Client: The target is a bacterial HTH merR-type domain-containing protein.

Target sequence: MTIKEVSERYGISQDTLRYYEKAGLIPEVTRTAGGIRDYQPDDLGWLELALCMRSAGLPVNGIVEYRRLFQQGESTIPQRLKLLTDQREELLGMKQQIEQTLERLNYKISVYERAVKTGILSWDEQEKCSGDDNS

Starting nanobody sequence: QVQLQESGGGLVQPGGSLRLSCAASGSISSLLYMGWYRQAPGKQREQVATIYFLGFTEYADSVKGRFTISRDNAKNTVYLQMNSLKPEDTAVYYCNAVSPGGGGRTENSWGQGTQVTVSS

Consultant: All structures and binding changes here are computed by a model, not measured.

Client: Numbering sequentially along each chain, what happens when the binder takes Leu54 to Ile in CDR2 and Val98 to Thr in CDR3?

Consultant: The calculation strongly disfavors this mutant. Leu54 rests against the target's Glu48, Leu51 and Cys52, and its backbone hydrogen-bonds to Glu48, while Val98 only grazes target Asp42. The mutant cannot be placed reliably. Isoleucine branches nearer the backbone and may fit that patch poorly, but either mutation could be responsible.

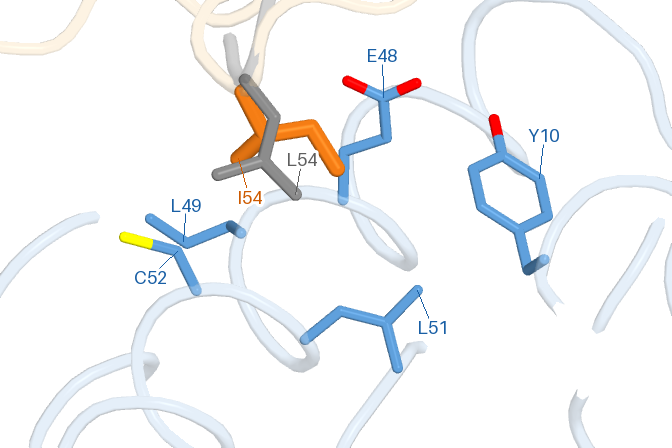
Leu54 to Ile is overlaid on the parent's pose, with the old side chain gray, the new one orange and target residues, including Glu48, Leu51 and Cys52, blue. These views use one predicted model apiece and draw its polar contacts as dashes; the text follows the consensus of the predictions, so the two can differ.

Client: What about Gly104 to Glu in CDR3?

Consultant: It is neither favored nor disfavored, so the parent stays. Glycine hardly reaches target Gln71, whereas glutamate forms a salt bridge with target Arg67. The cost of shedding water or restricting the loop may cancel that gain.

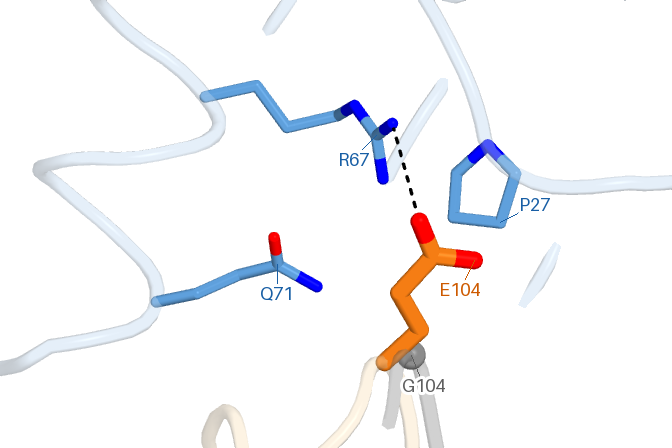
Gly104 to Glu is shown with target Pro27, Arg67 and Gln71.

Client: And Tyr52 to Asp in CDR2, with Gly104 to Tyr?

Consultant: That pair is heavily disfavored. Tyr52 lies against target Pro41, Leu44 and Glu48, and no dependable arrangement emerges for the mutant. Aspartate removes the ring and would put a negative charge near Glu48, a plausible cause, though the bulk added at 104 could also matter.

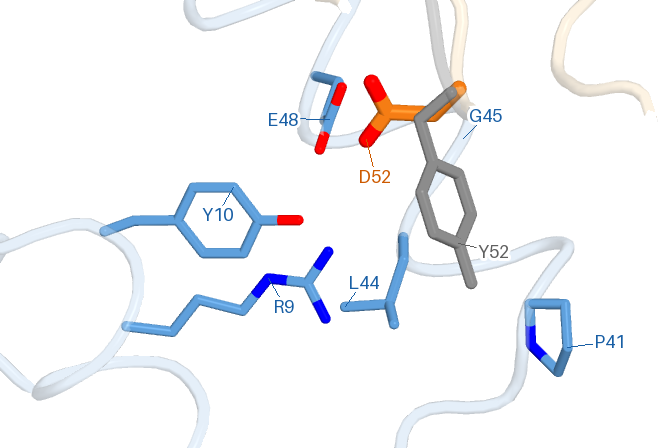
Tyr52 to Asp is overlaid on the parent's pose near target Pro41, Leu44 and Glu48.

Client: How about Tyr33 to Lys in CDR1 and Phe53 to Leu in CDR2?

Consultant: The calculation disfavors them by a wide margin. In the parent, Tyr33 contacts target Pro41 and Asp42 and hydrogen-bonds to the latter, while Phe53 meets target Leu49 and Cys52. The mutant's placement is uncertain. Losing both rings may cost more packing than a lysine near Asp42 could repay.

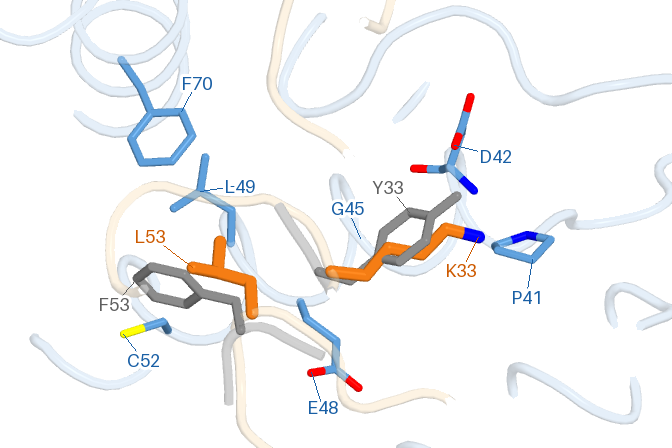
Tyr33 to Lys and Phe53 to Leu are overlaid on the parent's pose beside target Pro41, Asp42, Leu49 and Cys52.

Client: What does Tyr52 to Lys do alone?

Consultant: It is disfavored. Lysine could in principle pair with target Glu48, but the model finds no convincing way to dock this mutant. Since both charges tried here appear in disfavored mutants, I infer that the ring's fit against target Pro41 and Leu44 matters more than charge.

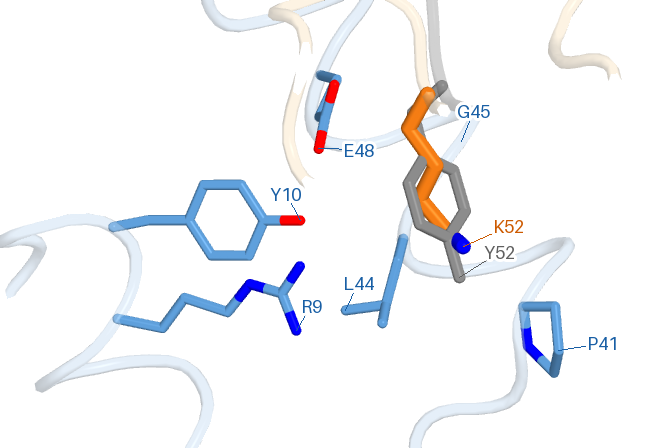
Tyr52 to Lys appears among target Pro41, Leu44, Gly45 and Glu48.

Client: And Thr106 to Asp in CDR3?

Consultant: The calculation disfavors this too. Threonine sits against target Asp42 and hydrogen-bonds to it. The new contacts are unresolved, but replacing a hydroxyl with a carboxylate would plausibly turn that bond into repulsion.

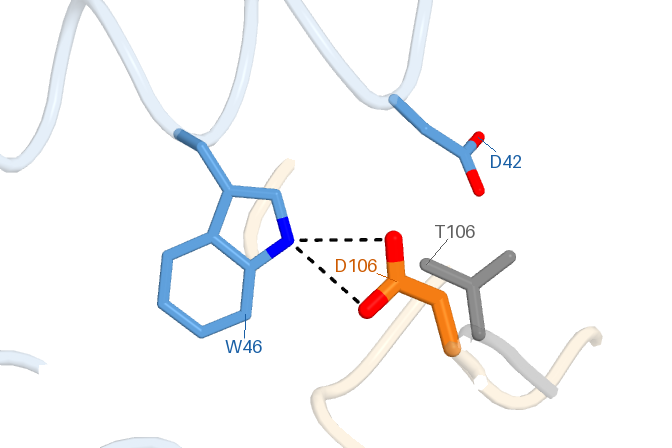
Thr106 to Asp is drawn with target Asp42 and Trp46.

Client: What if Tyr52 to Asp is combined with Leu54 to Ile?

Consultant: The combination is strongly disfavored. Both original CDR2 residues touch target Glu48, with Tyr52 also reaching Leu44 and Leu54 reaching Leu51 along the same helix. No trustworthy structure results. Each mutation has now fared badly with different partners, which casts suspicion on both without isolating either.

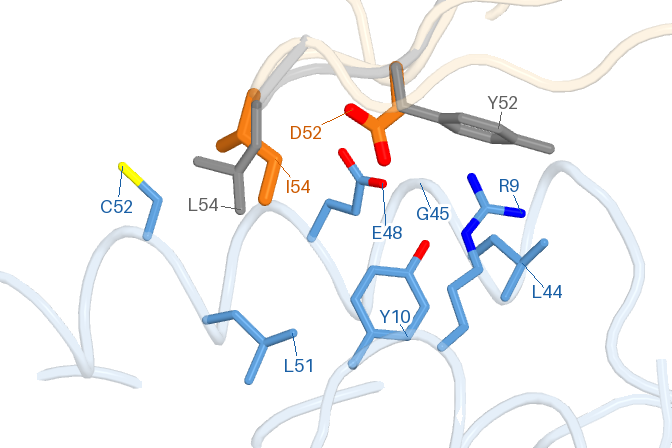
Tyr52 to Asp and Leu54 to Ile are overlaid on the parent's pose by target Leu44, Glu48 and Leu51.

Client: How do Ser30 to His in CDR1 and Phe56 to Leu in CDR2 fare?

Consultant: They are disfavored, leaving the starting design as the parent. Ser30 touches target Phe70 and hydrogen-bonds to its backbone, and Phe56 lies against target Arg9, Tyr10 and Glu48. An aromatic face suits arginine and tyrosine neighbors, so leucine may be a poor substitute. With paired mutations and no reliable geometry, that remains a guess.

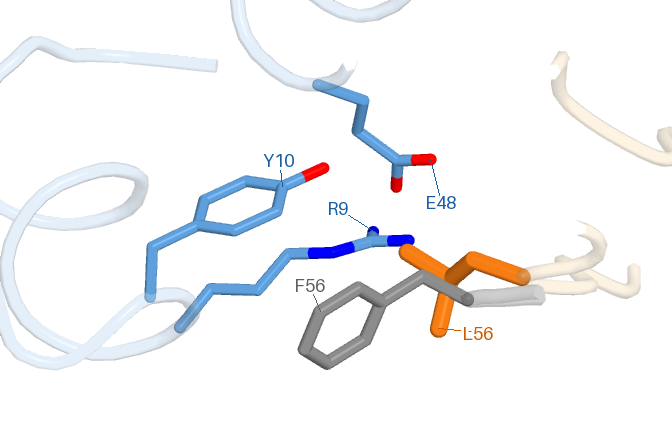
Phe56 to Leu is shown beside target Arg9, Tyr10 and Glu48.

Client: What about Leu32 to Phe in CDR1?

Consultant: The calculation favors it, and this mutant becomes the parent. Leucine contacts target Gly45, Trp46 and Phe70; phenylalanine keeps the first two and trades Phe70 for Leu49. The larger ring probably fills the space that Gly45, lacking a side chain, leaves on the helix.

Elsewhere, binder Leu54 gains contact with target Tyr10, and the Gly104 backbone hydrogen-bonds to target Trp46. The binder also loses Ser30's hydrogen bond, Tyr33's packing against target Asp42 and Tyr52's against target Glu48.

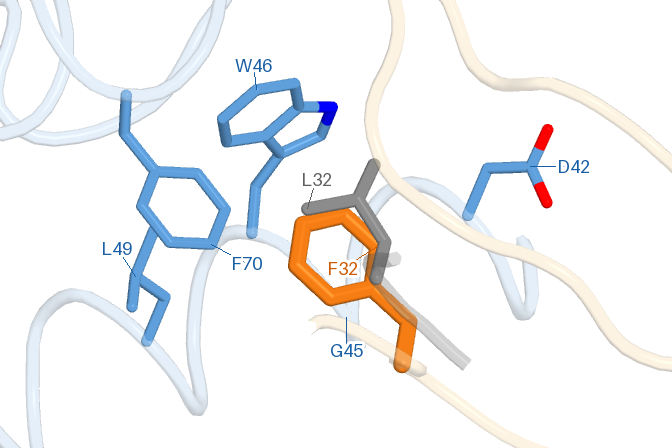
Leu32 to Phe appears with target Gly45, Trp46, Leu49 and Phe70.

Client: On that parent, what do Glu58 to Tyr in CDR2 and Val98 to Ala do?

Consultant: They are sharply disfavored. Glu58 makes a salt bridge with target Arg9, whereas tyrosine finds no lasting contact. Position 98 only brushes target Asp42 either way. Binder Thr57 gains a backbone hydrogen bond to Arg9 and Tyr52 regains target Glu48, but Leu54 loses target Tyr10. The missing salt bridge is a likely cause, although alanine might also weaken support for CDR3.

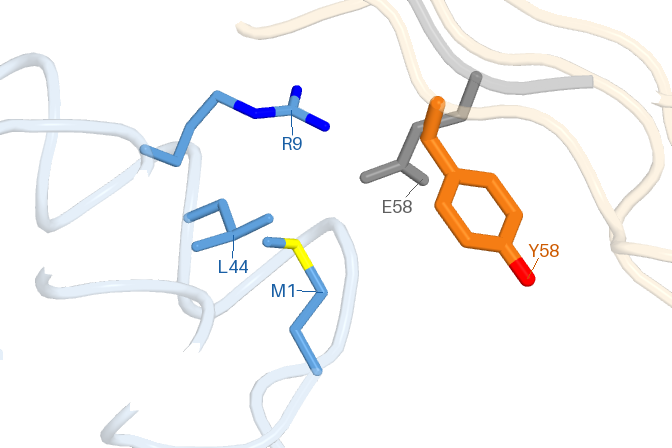
Glu58 to Tyr is drawn with target Met1, Arg9 and Leu44.

Client: And Phe32 to Arg?

Consultant: The calculation disfavors it heavily. The ring's contacts with target Gly45, Trp46 and Leu49 give way to an uncertain placement. This largely nonpolar patch seems to accept leucine, prefer phenylalanine and offer little to a charged group.

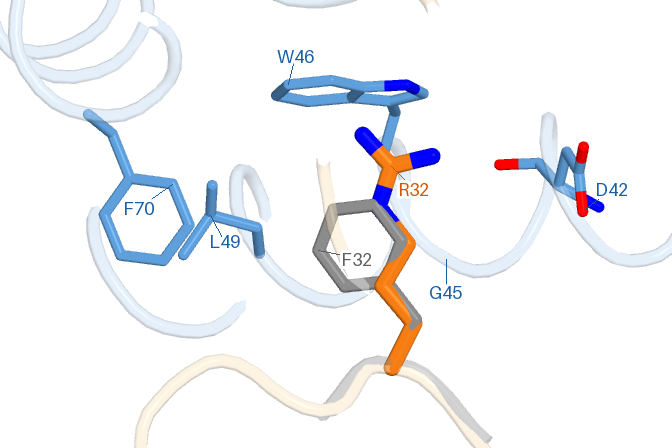
Phe32 to Arg is overlaid on the parent's pose near target Gly45, Trp46 and Leu49.

Client: What comes of Tyr33 to Phe with Thr106 to Arg?

Consultant: The calculation is essentially indifferent, so neither is kept. Phe33 still meets target Pro41 but lacks the hydroxyl that bonds to target Asp42. Arg106 stays against Asp42, with a salt bridge replacing threonine's hydrogen bond. Binder Ser27 gains a hydrogen bond to target Glu74, while Gly104 loses its bond to target Trp46. These gains and losses may balance.

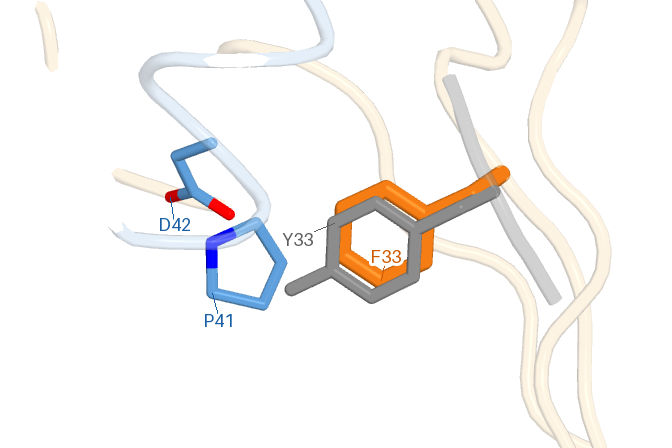
Tyr33 to Phe is shown with target Pro41 and Asp42.

Client: How about Ser30 to Trp with Thr106 to Glu?

Consultant: This mutant is disfavored. Tryptophan keeps serine's contact with target Phe70 and adds Leu49 and Cys52. Glu106 touches and hydrogen-bonds to target Trp46, but Gly104's bond there disappears, and threonine's bond to target Asp42 gives way to neighboring negative charges. Repulsion would agree with the aspartate result at 106, though tryptophan's own effect is unknown.

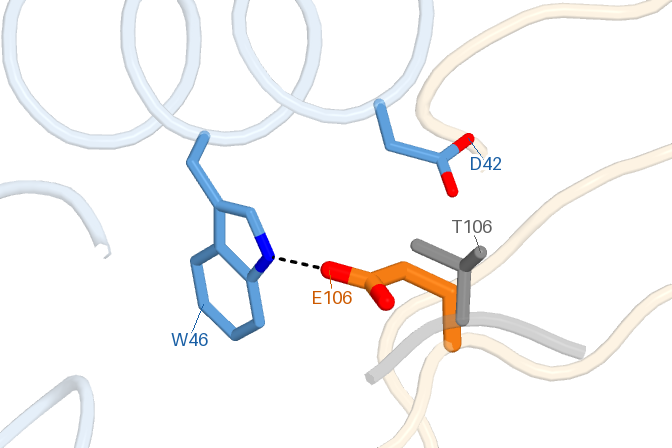
Thr106 to Glu appears beside target Asp42 and Trp46.

Client: And Gly101 to Arg with Arg105 to His, both in CDR3?

Consultant: The calculation shows no real preference, and the parent stays. Before and after, position 101 only skims target Trp46 and Gln71, and 105 only skims Trp46. Both seem too peripheral for these swaps to matter.

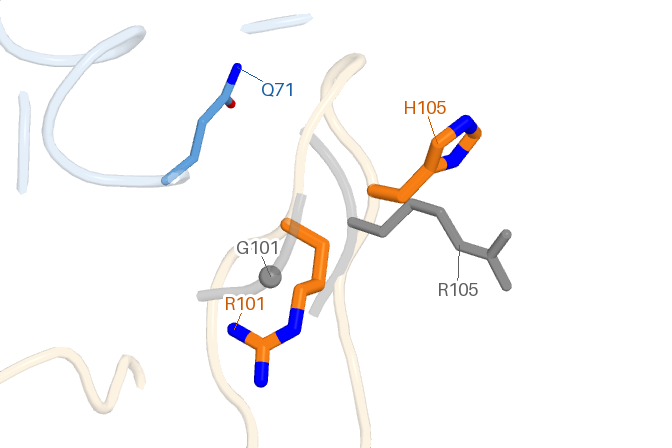
Gly101 to Arg and Arg105 to His are drawn with target Gln71.

Client: What about Phe53 to Met with Glu58 to Asp?

Consultant: The pair is favored by the calculation and carried forward. In this parent, position 53 hydrogen-bonds to target Glu48 through its backbone, which methionine preserves. Asp58 keeps the salt bridge to target Arg9 without glutamate's packing against it, and binder Ser30 loses contact with target Phe70. These contacts do not explain the gain, and neither mutation can be credited alone.

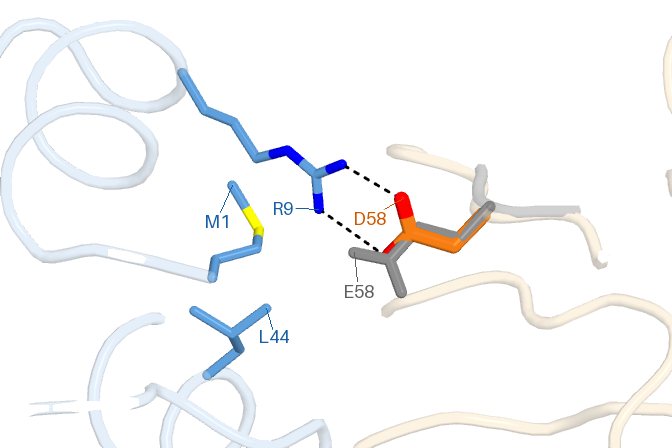
Glu58 to Asp is shown with target Met1, Arg9 and Leu44.

Client: Which design comes out best overall?

Consultant: The one carrying Leu32 to Phe, Phe53 to Met and Glu58 to Asp. It is strongly favored over the start, with moderate confidence in its predicted interface.

Its sequence is: QVQLQESGGGLVQPGGSLRLSCAASGSISSLFYMGWYRQAPGKQREQVATIYMLGFTDYADSVKGRFTISRDNAKNTVYLQMNSLKPEDTAVYYCNAVSPGGGGRTENSWGQGTQVTVSS

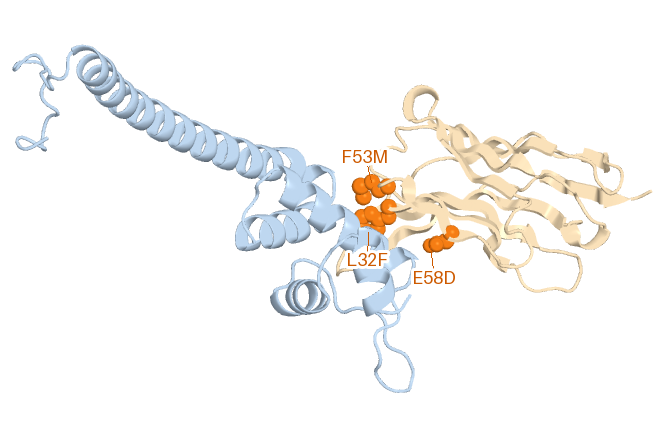
The whole complex shows the target in pale blue and the binder in pale orange, with side chains that differ from the start as orange spheres.

Client: So what does this target want from a binder?

Consultant: The predictions favor nonpolar packing along the target helix that includes Gly45, supported by matched polar contacts. The clearest gain is phenylalanine at binder position 32, over target Gly45, Trp46 and Leu49. Binder Tyr33 and Tyr52 supply rings around target Pro41, Leu54 and Phe56 cover target Tyr10, and Pro100, never varied, meets target Trp46 and Phe70.

For polar contacts, the favored design has an acid at 58 facing target Arg9, hydrogen-bond donors at 33 and 106 facing target Asp42, and backbone bonds from 53 and 54 to target Glu48 and from 104 to target Trp46. Position 53 need not be aromatic in this setting.

The predictions argue against charged residues at 32 and 52 and an acid at 106. Less certainly, because the evidence comes from paired mutations, they also discourage isoleucine at 54, losing the ring at 33 or 56, and giving up the acid at 58.